Nanobody recognition of an acidic and aromatic sulfurtransferase surface

The target is a sulfurtransferase from Pseudomonadota, possibly one domain of a larger protein. Its site poses a mixed chemical problem: glutamates, which are costly to strip of water, lie among aromatic side chains that offer nonpolar surface. A binder has to accommodate both. All structures and outcomes here are computed, so every effect on binding is a prediction rather than a measurement.

Target sequence: MVPGRGRGVETVSDESSQLYVAGEPISLDAEGFLVDREHWFPEVAEALADRDGVQLGEDHWWLIEFVRDHHARYGNPPLMRVVVAEYRKRRPDSRGSRDLYRLFPDGPVREACRYGGLPKPDWCI

Starting nanobody: EVQLVESGGGLVQTGGSLRLSCTASGSIFDFIYMGWYRQVPGTQYELVAGIMRDGRTVYEDSVKGRFTISRDNAKNTLYLQMNSLKPEDTGMYYCAGMETPSFKRSWGQGTQVTVSS

The two are predicted to dock like this:
Amino acid sequence: MVPGRGRGVETVSDESSQLYVAGEPISLDAEGFLVDREHWFPEVAEALADRDGVQLGEDHWWLIEFVRDHHARYGNPPLMRVVVAEYRKRRPDSRGSRDLYRLFPDGPVREACRYGGLPKPDWCI
Amino acid sequence: EVQLVESGGGLVQTGGSLRLSCTASGSIFDFIYMGWYRQVPGTQYELVAGIMRDGRTVYEDSVKGRFTISRDNAKNTLYLQMNSLKPEDTGMYYCAGMETPSFKRSWGQGTQVTVSS
């Protein structure tokens, strides 16, 4: 076994109910969403992504901040179509949703909300 | 590209105080957040204190009640007031922040803080 970061410590034992950032316990639900959104700050997003083996780059942070701003304004996540349109303004050569799923394989809006300390998107309502 | 320059580090006795400054070459209101980070010898970087654009602050547990982060937007300067310093606070302190719309993280060169027994 090659020693390394990986998810070995956490994936061996857990239901992901706690995350420690700056010495503070951050409570997560079973899907890895913050229970108390008031505890979010950028290092929380980095810690969540780090658990997933994801290094947050400039385009990840763009979407995280986009969904946070959208939620602050409207109380809900943006539609994927809106995200694609805005991403193409930032990256005119983009392949649209394909590039966004490459950044966030488990779903761009879902994962940006999770890393951004927002509620899980409810697409059924 | 905005550049960040730290100052105010130095040698101080246990129980003493220091005030770190981080001056930006451009406007700091373009940062969605800024923070102070430290690297203690033999360790990785850790967040010491952060401040979000909306003014909300966060502190690492071991510095709560002793350190205060603040900013002066008119002077484009971020501050860290460090009181009741302990030897374990010794380290290189870096100012950092994330700008919009690029979302690049900018880092200063660091300022050394040394707390003697």
């Amino acid at each position: 076994m090659v020693p390394g970061r990986g998810r070995g410590v956490e994936t061996v034992s857990d239901e992901s109910s706690q995350l420690y950032v700056a010495g503070e316990p951050i409570s997560l639900d079973a899907e890895g969403f913050l229970v108390d959104r008031e505890h979010w700050f950028p290092e929380v997003a980095e810690a969540l992504a780090d658990r997933d083996g994801v290094q947050l780059g400039e385009d990840h942070w763009w979407l995280i901040e986009f969904v946070r701003d959208h939620h602050a304004r409207y109380g809900n996540p943006p539609l994927m179509r809106v995200v694609v349109a805005e991403y193409r303004k930032r990256r005119p050569d983009s392949r649209g949703s394909r590039d966004l799923y490459r950044l966030f394989p488990d779903g761009p809006v879902r994962e940006a909300c999770r890393y951004g300390g927002l509620p899980k998107p409810d697409w059924c309502i | 590209e905005v550049q960040l320059v730290e100052s105010g580090g130095g040698l101080v006795q246990t129980g003493g105080s220091l005030r770190l400054s981080c001056t930006a070459s451009g406007s700091i209101f373009d940062f969605i957040y800024m923070g102070w980070y430290r690297q203690v010898p033999g360790t990785q970087y850790e967040l010491v204190a952060g401040i979000m654009r909306d003014g909300r602050t966060v502190y690492e547990d071991s510095v709560k009640g002793r350190f205060t982060i603040s900013r002066d937007n008119a002077k484009n300067t971020l501050y860290l007031q460090m009181n009741s310093l302990k030897p374990e606070d010794t380290g290189m302190y870096y100012c950092a922040g994330m700008e919009t719309p690029s979302f690049k993280r900018s880092w200063g060169q660091g300022t050394q803080v040394t707390v003697s027994s």

Numbering runs sequentially along each chain and follows no antibody scheme. In the starting model, the nanobody's CDR3 loop meets the helical target residues E58, W61, W62, E65 and R90. Its other loops and framework cover the target's W40 to E43 and the loop around A22. Each round alters the parent sequence, meaning the best design so far, and is judged against it.

1. The swap is F to S at position 103 in CDR3, where the phenyl ring lies against target residues E58, W61, W62 and E65. The calculation disfavors it. Of those partners serine keeps only W61, and the backbone hydrogen bonds from binder P101 and S102 to target R90 disappear. The ring probably both covers this patch and steadies the loop.

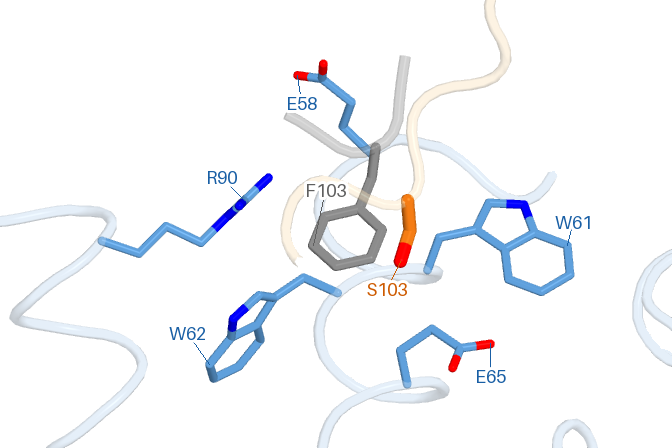
F to S at position 103 beside target E58, W61, W62, E65 and R90, with the old side chain gray, the new one orange and the target's residues blue. In every panel, a dashed line is a polar contact in that particular model; some don't hold up in repeat predictions, and the text doesn't count them.

2. This round pairs Y to R at position 33 in CDR1 with Y to H at position 59 in CDR2. Y33 rests on target P42, while Y59 only grazes target A22. The variant scores far below the parent sequence. No reliable binding arrangement emerges, so its contacts cannot be interpreted and neither swap can be singled out.

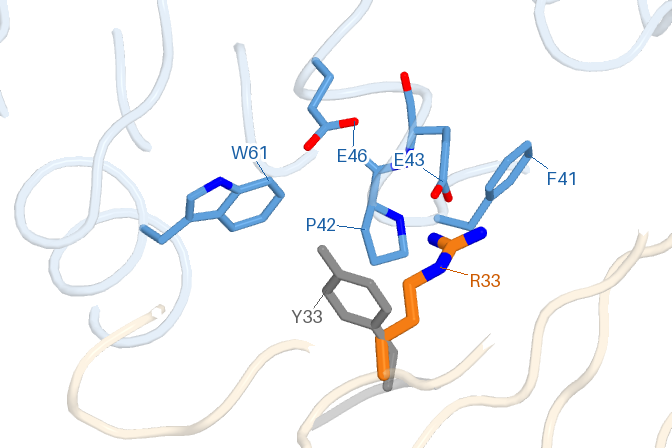
Y to R at position 33, with the variant laid onto the earlier design's pose, near target F41, P42, E43, E46 and W61.

3. M to A at position 98 shortens a CDR3 side chain that leans on target W61. The swap is predicted to diminish binding sharply. Alanine makes no lasting contact, the backbone bonds to target R90 are lost, and binder D54 comes near the like-charged target E38. Methionine's long nonpolar chain may be needed to seat the loop against the tryptophan.

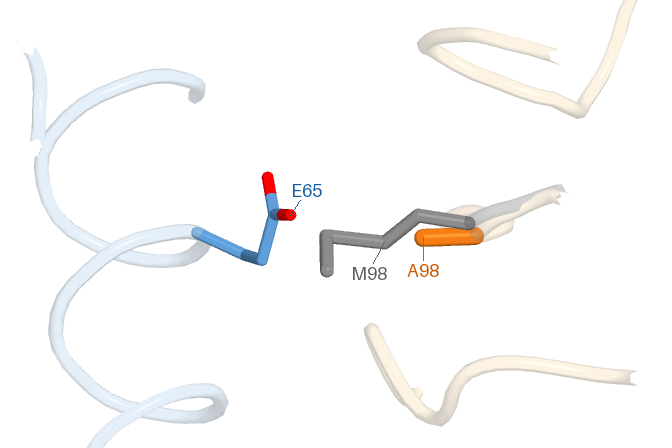
M to A at position 98, with the old binder laid onto the new pose and target E65 drawn.

4. The swap is I to F at position 32 in CDR1, where isoleucine just brushes target E65. The variant outperforms the parent sequence in silico and takes its place. Phenylalanine fits against both W61 and E65 of the target, suggesting that its longer, flat side chain reaches surface that isoleucine leaves uncovered.

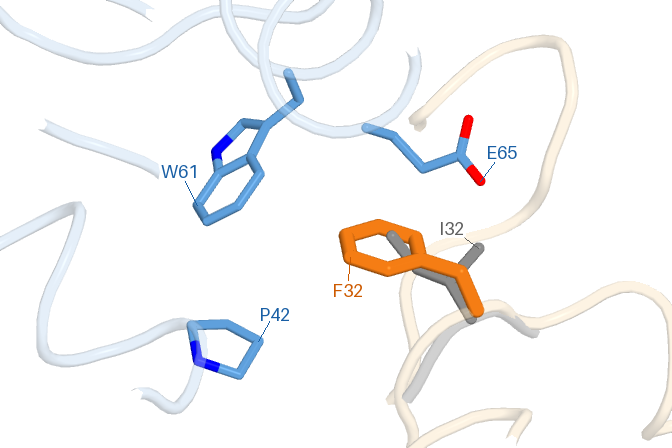
I to F at position 32, with target P42, W61 and E65.

5. P to Y at position 101 alters a CDR3 residue whose backbone hydrogen-bonds to target R90. Predicted binding is essentially unchanged, and the parent sequence is retained. Tyrosine keeps the bond, as a main-chain interaction can, and its ring finds no partner. Binder K104 leaves target E58 at no apparent cost.

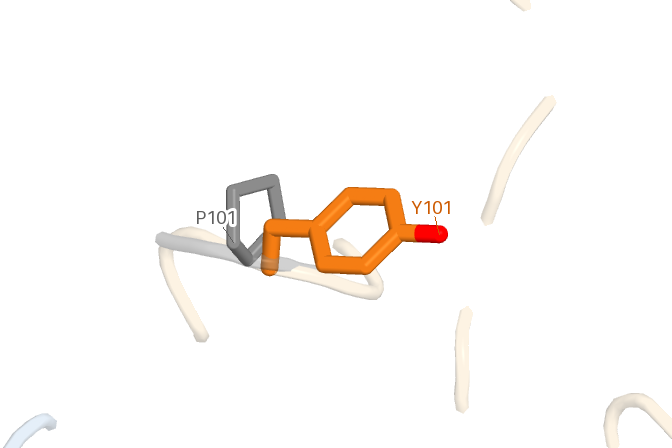
P to Y at position 101, with no target residue close enough to be drawn.

6. R to I at position 53 in CDR2 accompanies M to D at position 98. R53 has no persistent target contact, whereas M98 touches target W61. The pair is strongly disfavored by the calculation. I53 remains unengaged, and D98 merely skims target P42. Binder F32 loses target W61 and the bonds to R90 vanish, although binder R105 gains a salt bridge to target E43. A carboxylate seems ill suited to methionine's nonpolar role, but a contribution from position 53 cannot be excluded.

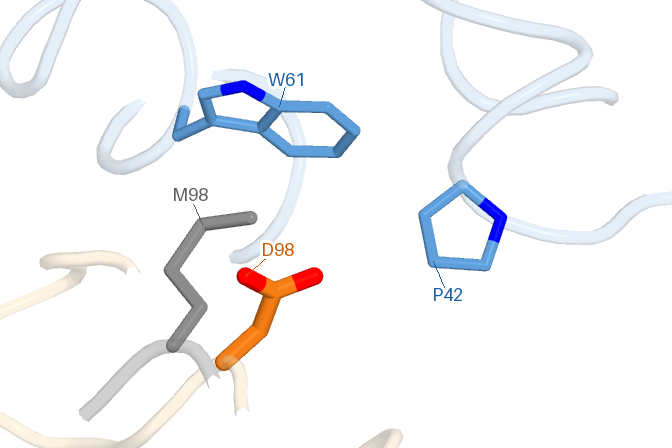
M to D at position 98, with target P42 and W61.

7. F to L at position 32 is combined with F to W at position 103. Both original rings touch target W61 and E65, and F103 also meets E58 and W62. The variant underperforms by a wide margin in silico. L32 hardly reaches target E65, W103 keeps its predecessor's partners except E58, and the nanobody shifts, taking its Y33 and L47 off target E43. The bulkier indole may force this movement, though this round cannot separate the two swaps.

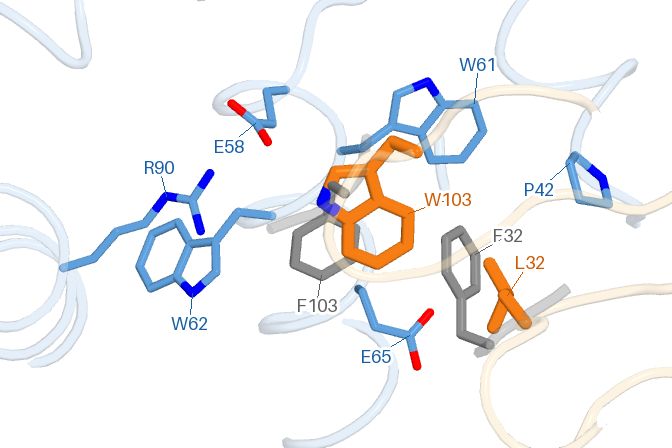
F to W at position 103 and F to L at position 32, with target P42, E58, W61, W62, E65 and R90.

8. F to L at position 32 now appears alone, replacing the ring that contacts target W61 and E65. It scores below the parent sequence. Leucine keeps E65 but misses W61, so nonpolar character alone seems insufficient. The loss is smaller than in round 7, implying that W103 adds a penalty in that combination.

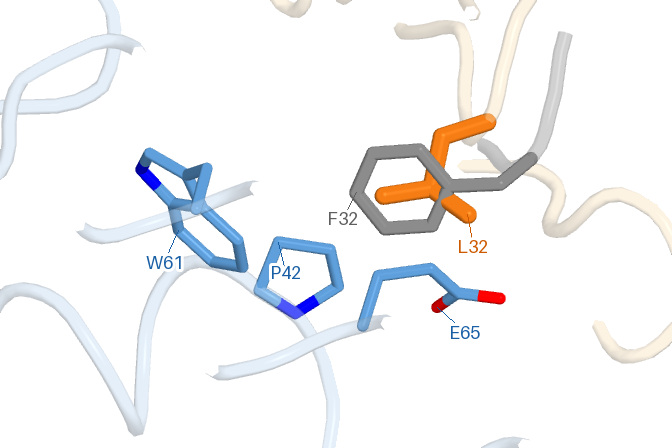
F to L at position 32, with target P42, W61 and E65.

9. F to Q at position 32 puts an amide in place of the same ring, the neighbor of target W61 and E65. The calculation disfavors the swap. Glutamine hydrogen-bonds to E65 but gives up W61, while binder F103 and K104 lose target E58. The polar bond apparently cannot repay the lost aromatic contact.

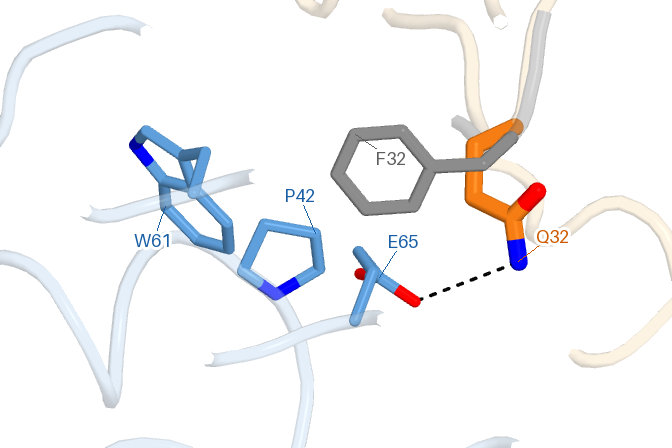
F to Q at position 32, with target P42, W61 and E65.

10. The swap is S to V at position 102 in CDR3, where the backbone hydrogen-bonds to target R90. The variant scores about level with the parent sequence and is not adopted. Valine only lightly touches target E58 and R90, the bond is gone, and binder K104 again leaves E58. This particular hydrogen bond therefore seems dispensable.

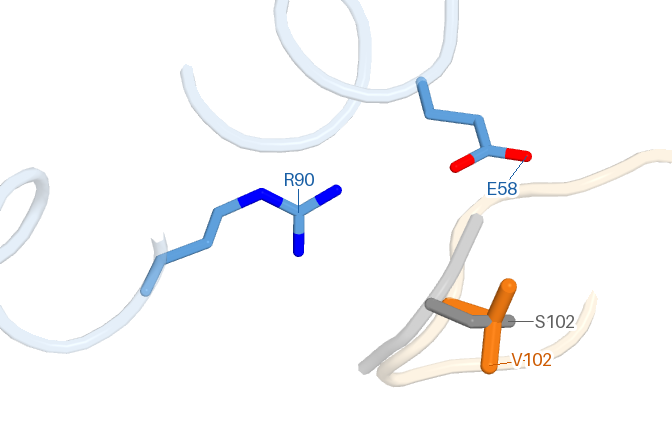
S to V at position 102, with target E58 and R90.

11. Y to M at position 33 comes with P to W at position 101. In the current parent sequence, Y33 lies against target P42 and E43 and hydrogen-bonds to the latter, while the P101 backbone bonds to target R90. Together the swaps are predicted to diminish binding greatly. The nanobody adopts a different pose, with M33 on target F41 and P42, and W101 on target W62. Methionine cannot replace the hydroxyl's bond to E43, but either swap could drive the rearrangement.

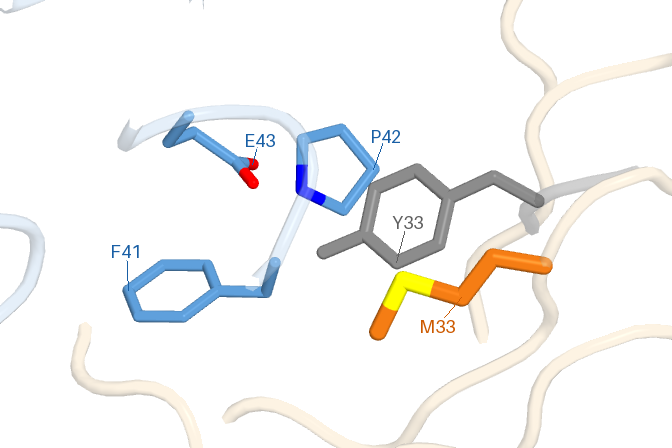
Y to M at position 33, with target F41, P42 and E43.

12. F to I at position 103 exchanges the ring spanning target E58, W61, W62 and E65 for a branched aliphatic group. The variant underperforms in silico. Like serine, isoleucine retains only W61, and the backbone bonds to target R90 are lost. Gains elsewhere, including a salt bridge from binder R105 to target E43, do not compensate. The patch seems to need a broad, flat partner.

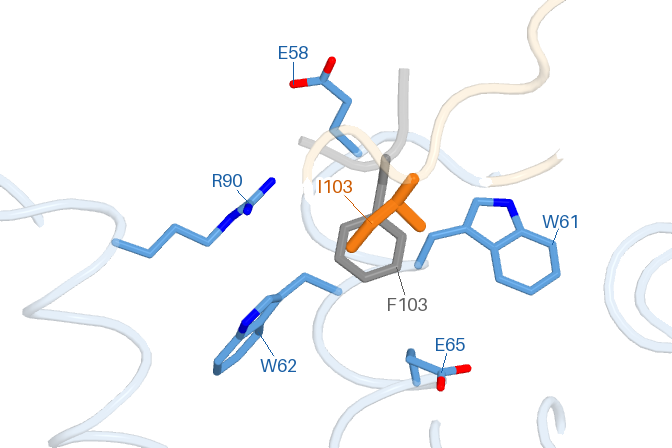
F to I at position 103, with target E58, W61, W62, E65 and R90.

13. Y to E at position 33 replaces the phenol that covers target P42 and hydrogen-bonds to target E43. Predicted binding falls. Glutamate still touches P42, but it loses the bond and sets its negative charge near E43. An attraction has probably become a repulsion.

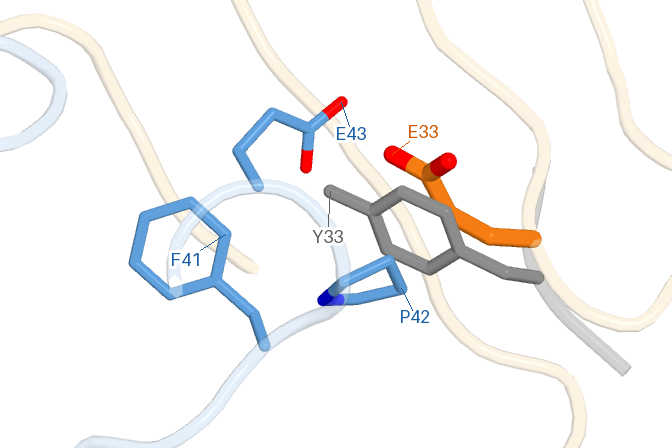
Y to E at position 33, with target F41, P42 and E43.

14. P to E at position 101 joins F to I at position 103. The proline's backbone bonds to target R90, and the ring contacts target E58, W61, W62 and E65. This variant scores far below the parent sequence. The pose moves, E101 finds no stable partner, I103 touches only the two tryptophans, and binder F32 loses target W61. Since I103 alone costs less, E101 appears to add harm here, perhaps by bringing negative charge to an acidic surface.

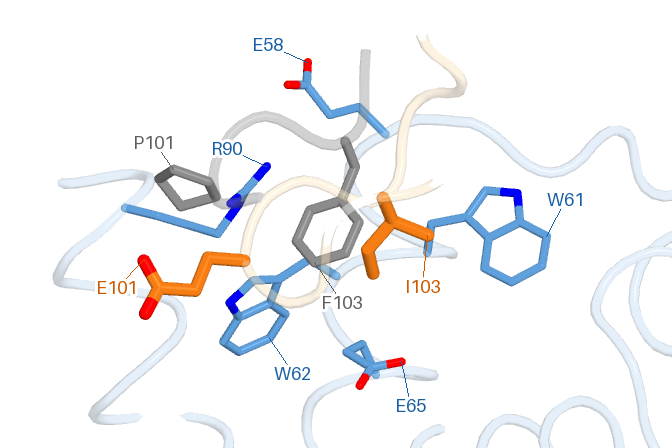
F to I at position 103 and P to E at position 101, with target E58, W61, W62, E65 and R90.

15. F to H at position 103 places a smaller, more polar ring where phenylalanine meets target E58, W61, W62 and E65. The swap is disfavored by the calculation. Histidine preserves these contacts except for E58. Aromaticity alone is apparently insufficient, and ring size or nonpolar area may also matter.

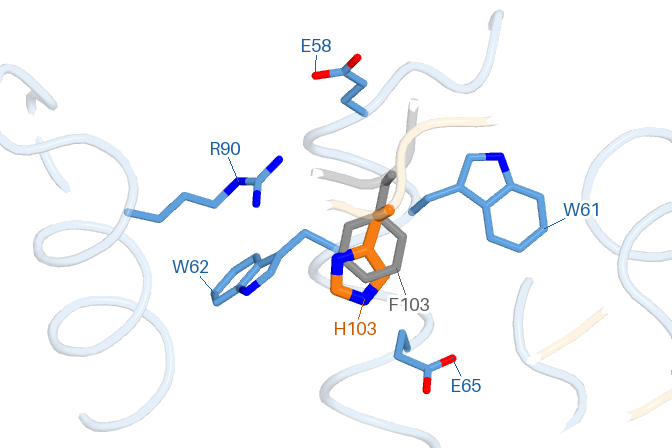
F to H at position 103, with target E58, W61, W62, E65 and R90.

16. F to S at position 29 in CDR1 is paired with F to Y at position 103. F29 has no steady target contact, while F103 lies across target E58, W61, W62 and E65. The pair is predicted to boost binding and becomes the parent sequence. S29 stays unengaged and Y103 keeps the same partners, while binder R56 loses a hydrogen bond to the backbone of target E38. A hydroxyl could suit the acidic surroundings, but no new bond is seen. The contacts do not explain the gain, and neither swap can take sole credit.

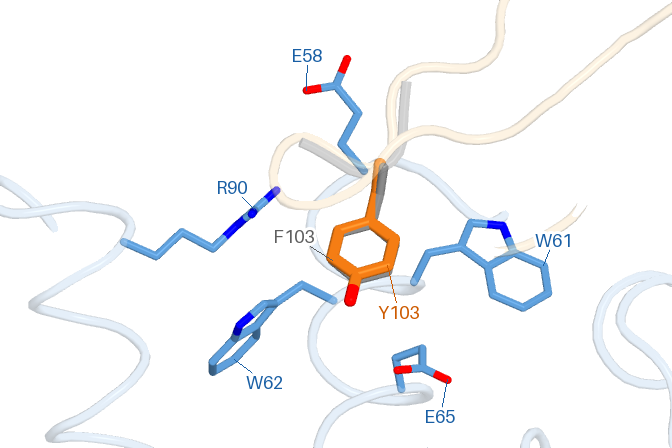
F to Y at position 103, with target E58, W61, W62, E65 and R90.

The best design overall comes from round 16 and carries F to S at position 29, I to F at position 32 and F to Y at position 103. It scores above the starting nanobody, and its interface is modeled with confidence.

Final nanobody: EVQLVESGGGLVQTGGSLRLSCTASGSISDFFYMGWYRQVPGTQYELVAGIMRDGRTVYEDSVKGRFTISRDNAKNTLYLQMNSLKPEDTGMYYCAGMETPSYKRSWGQGTQVTVSS

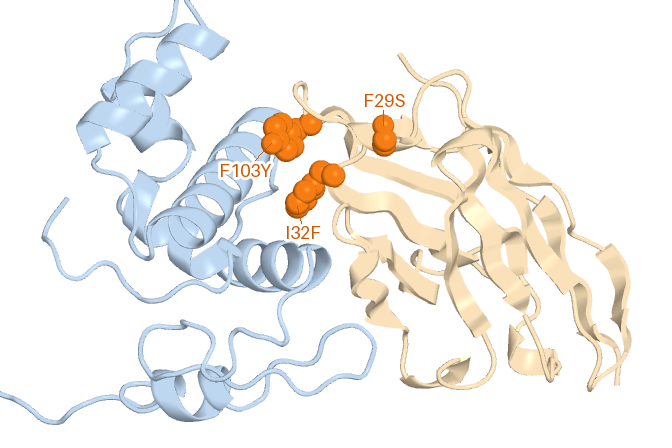
The whole final complex, with the target pale blue, the binder pale orange and the side chains that differ from the start as orange spheres.

The predictions favor a binder that surrounds target W61 with phenylalanine at position 32, methionine at position 98 and a six-membered aromatic ring at position 103. That ring, which also reaches target E58, W62 and E65, can be phenylalanine or tyrosine, the latter tested only alongside S29. Tyrosine is preferred at binder position 33, where it covers target P42 and hydrogen-bonds to E43. Binder positions 101 and 102 are more permissive, accepting tyrosine and valine respectively.

The final model also retains contacts that no round tests directly. Binder L47, M52 and V58 cover target W40 and F41, binder Y37 hydrogen-bonds to target E43, and binder K64 and R105 form salt bridges with target E24 and E46. The calculations argue against smaller or aliphatic replacements for the rings at binder positions 32 and 103, against shortening M98, and against an acid at position 33. With less certainty, because they appear only in paired swaps, they also disfavor tryptophan at position 103 and acids at positions 98 and 101.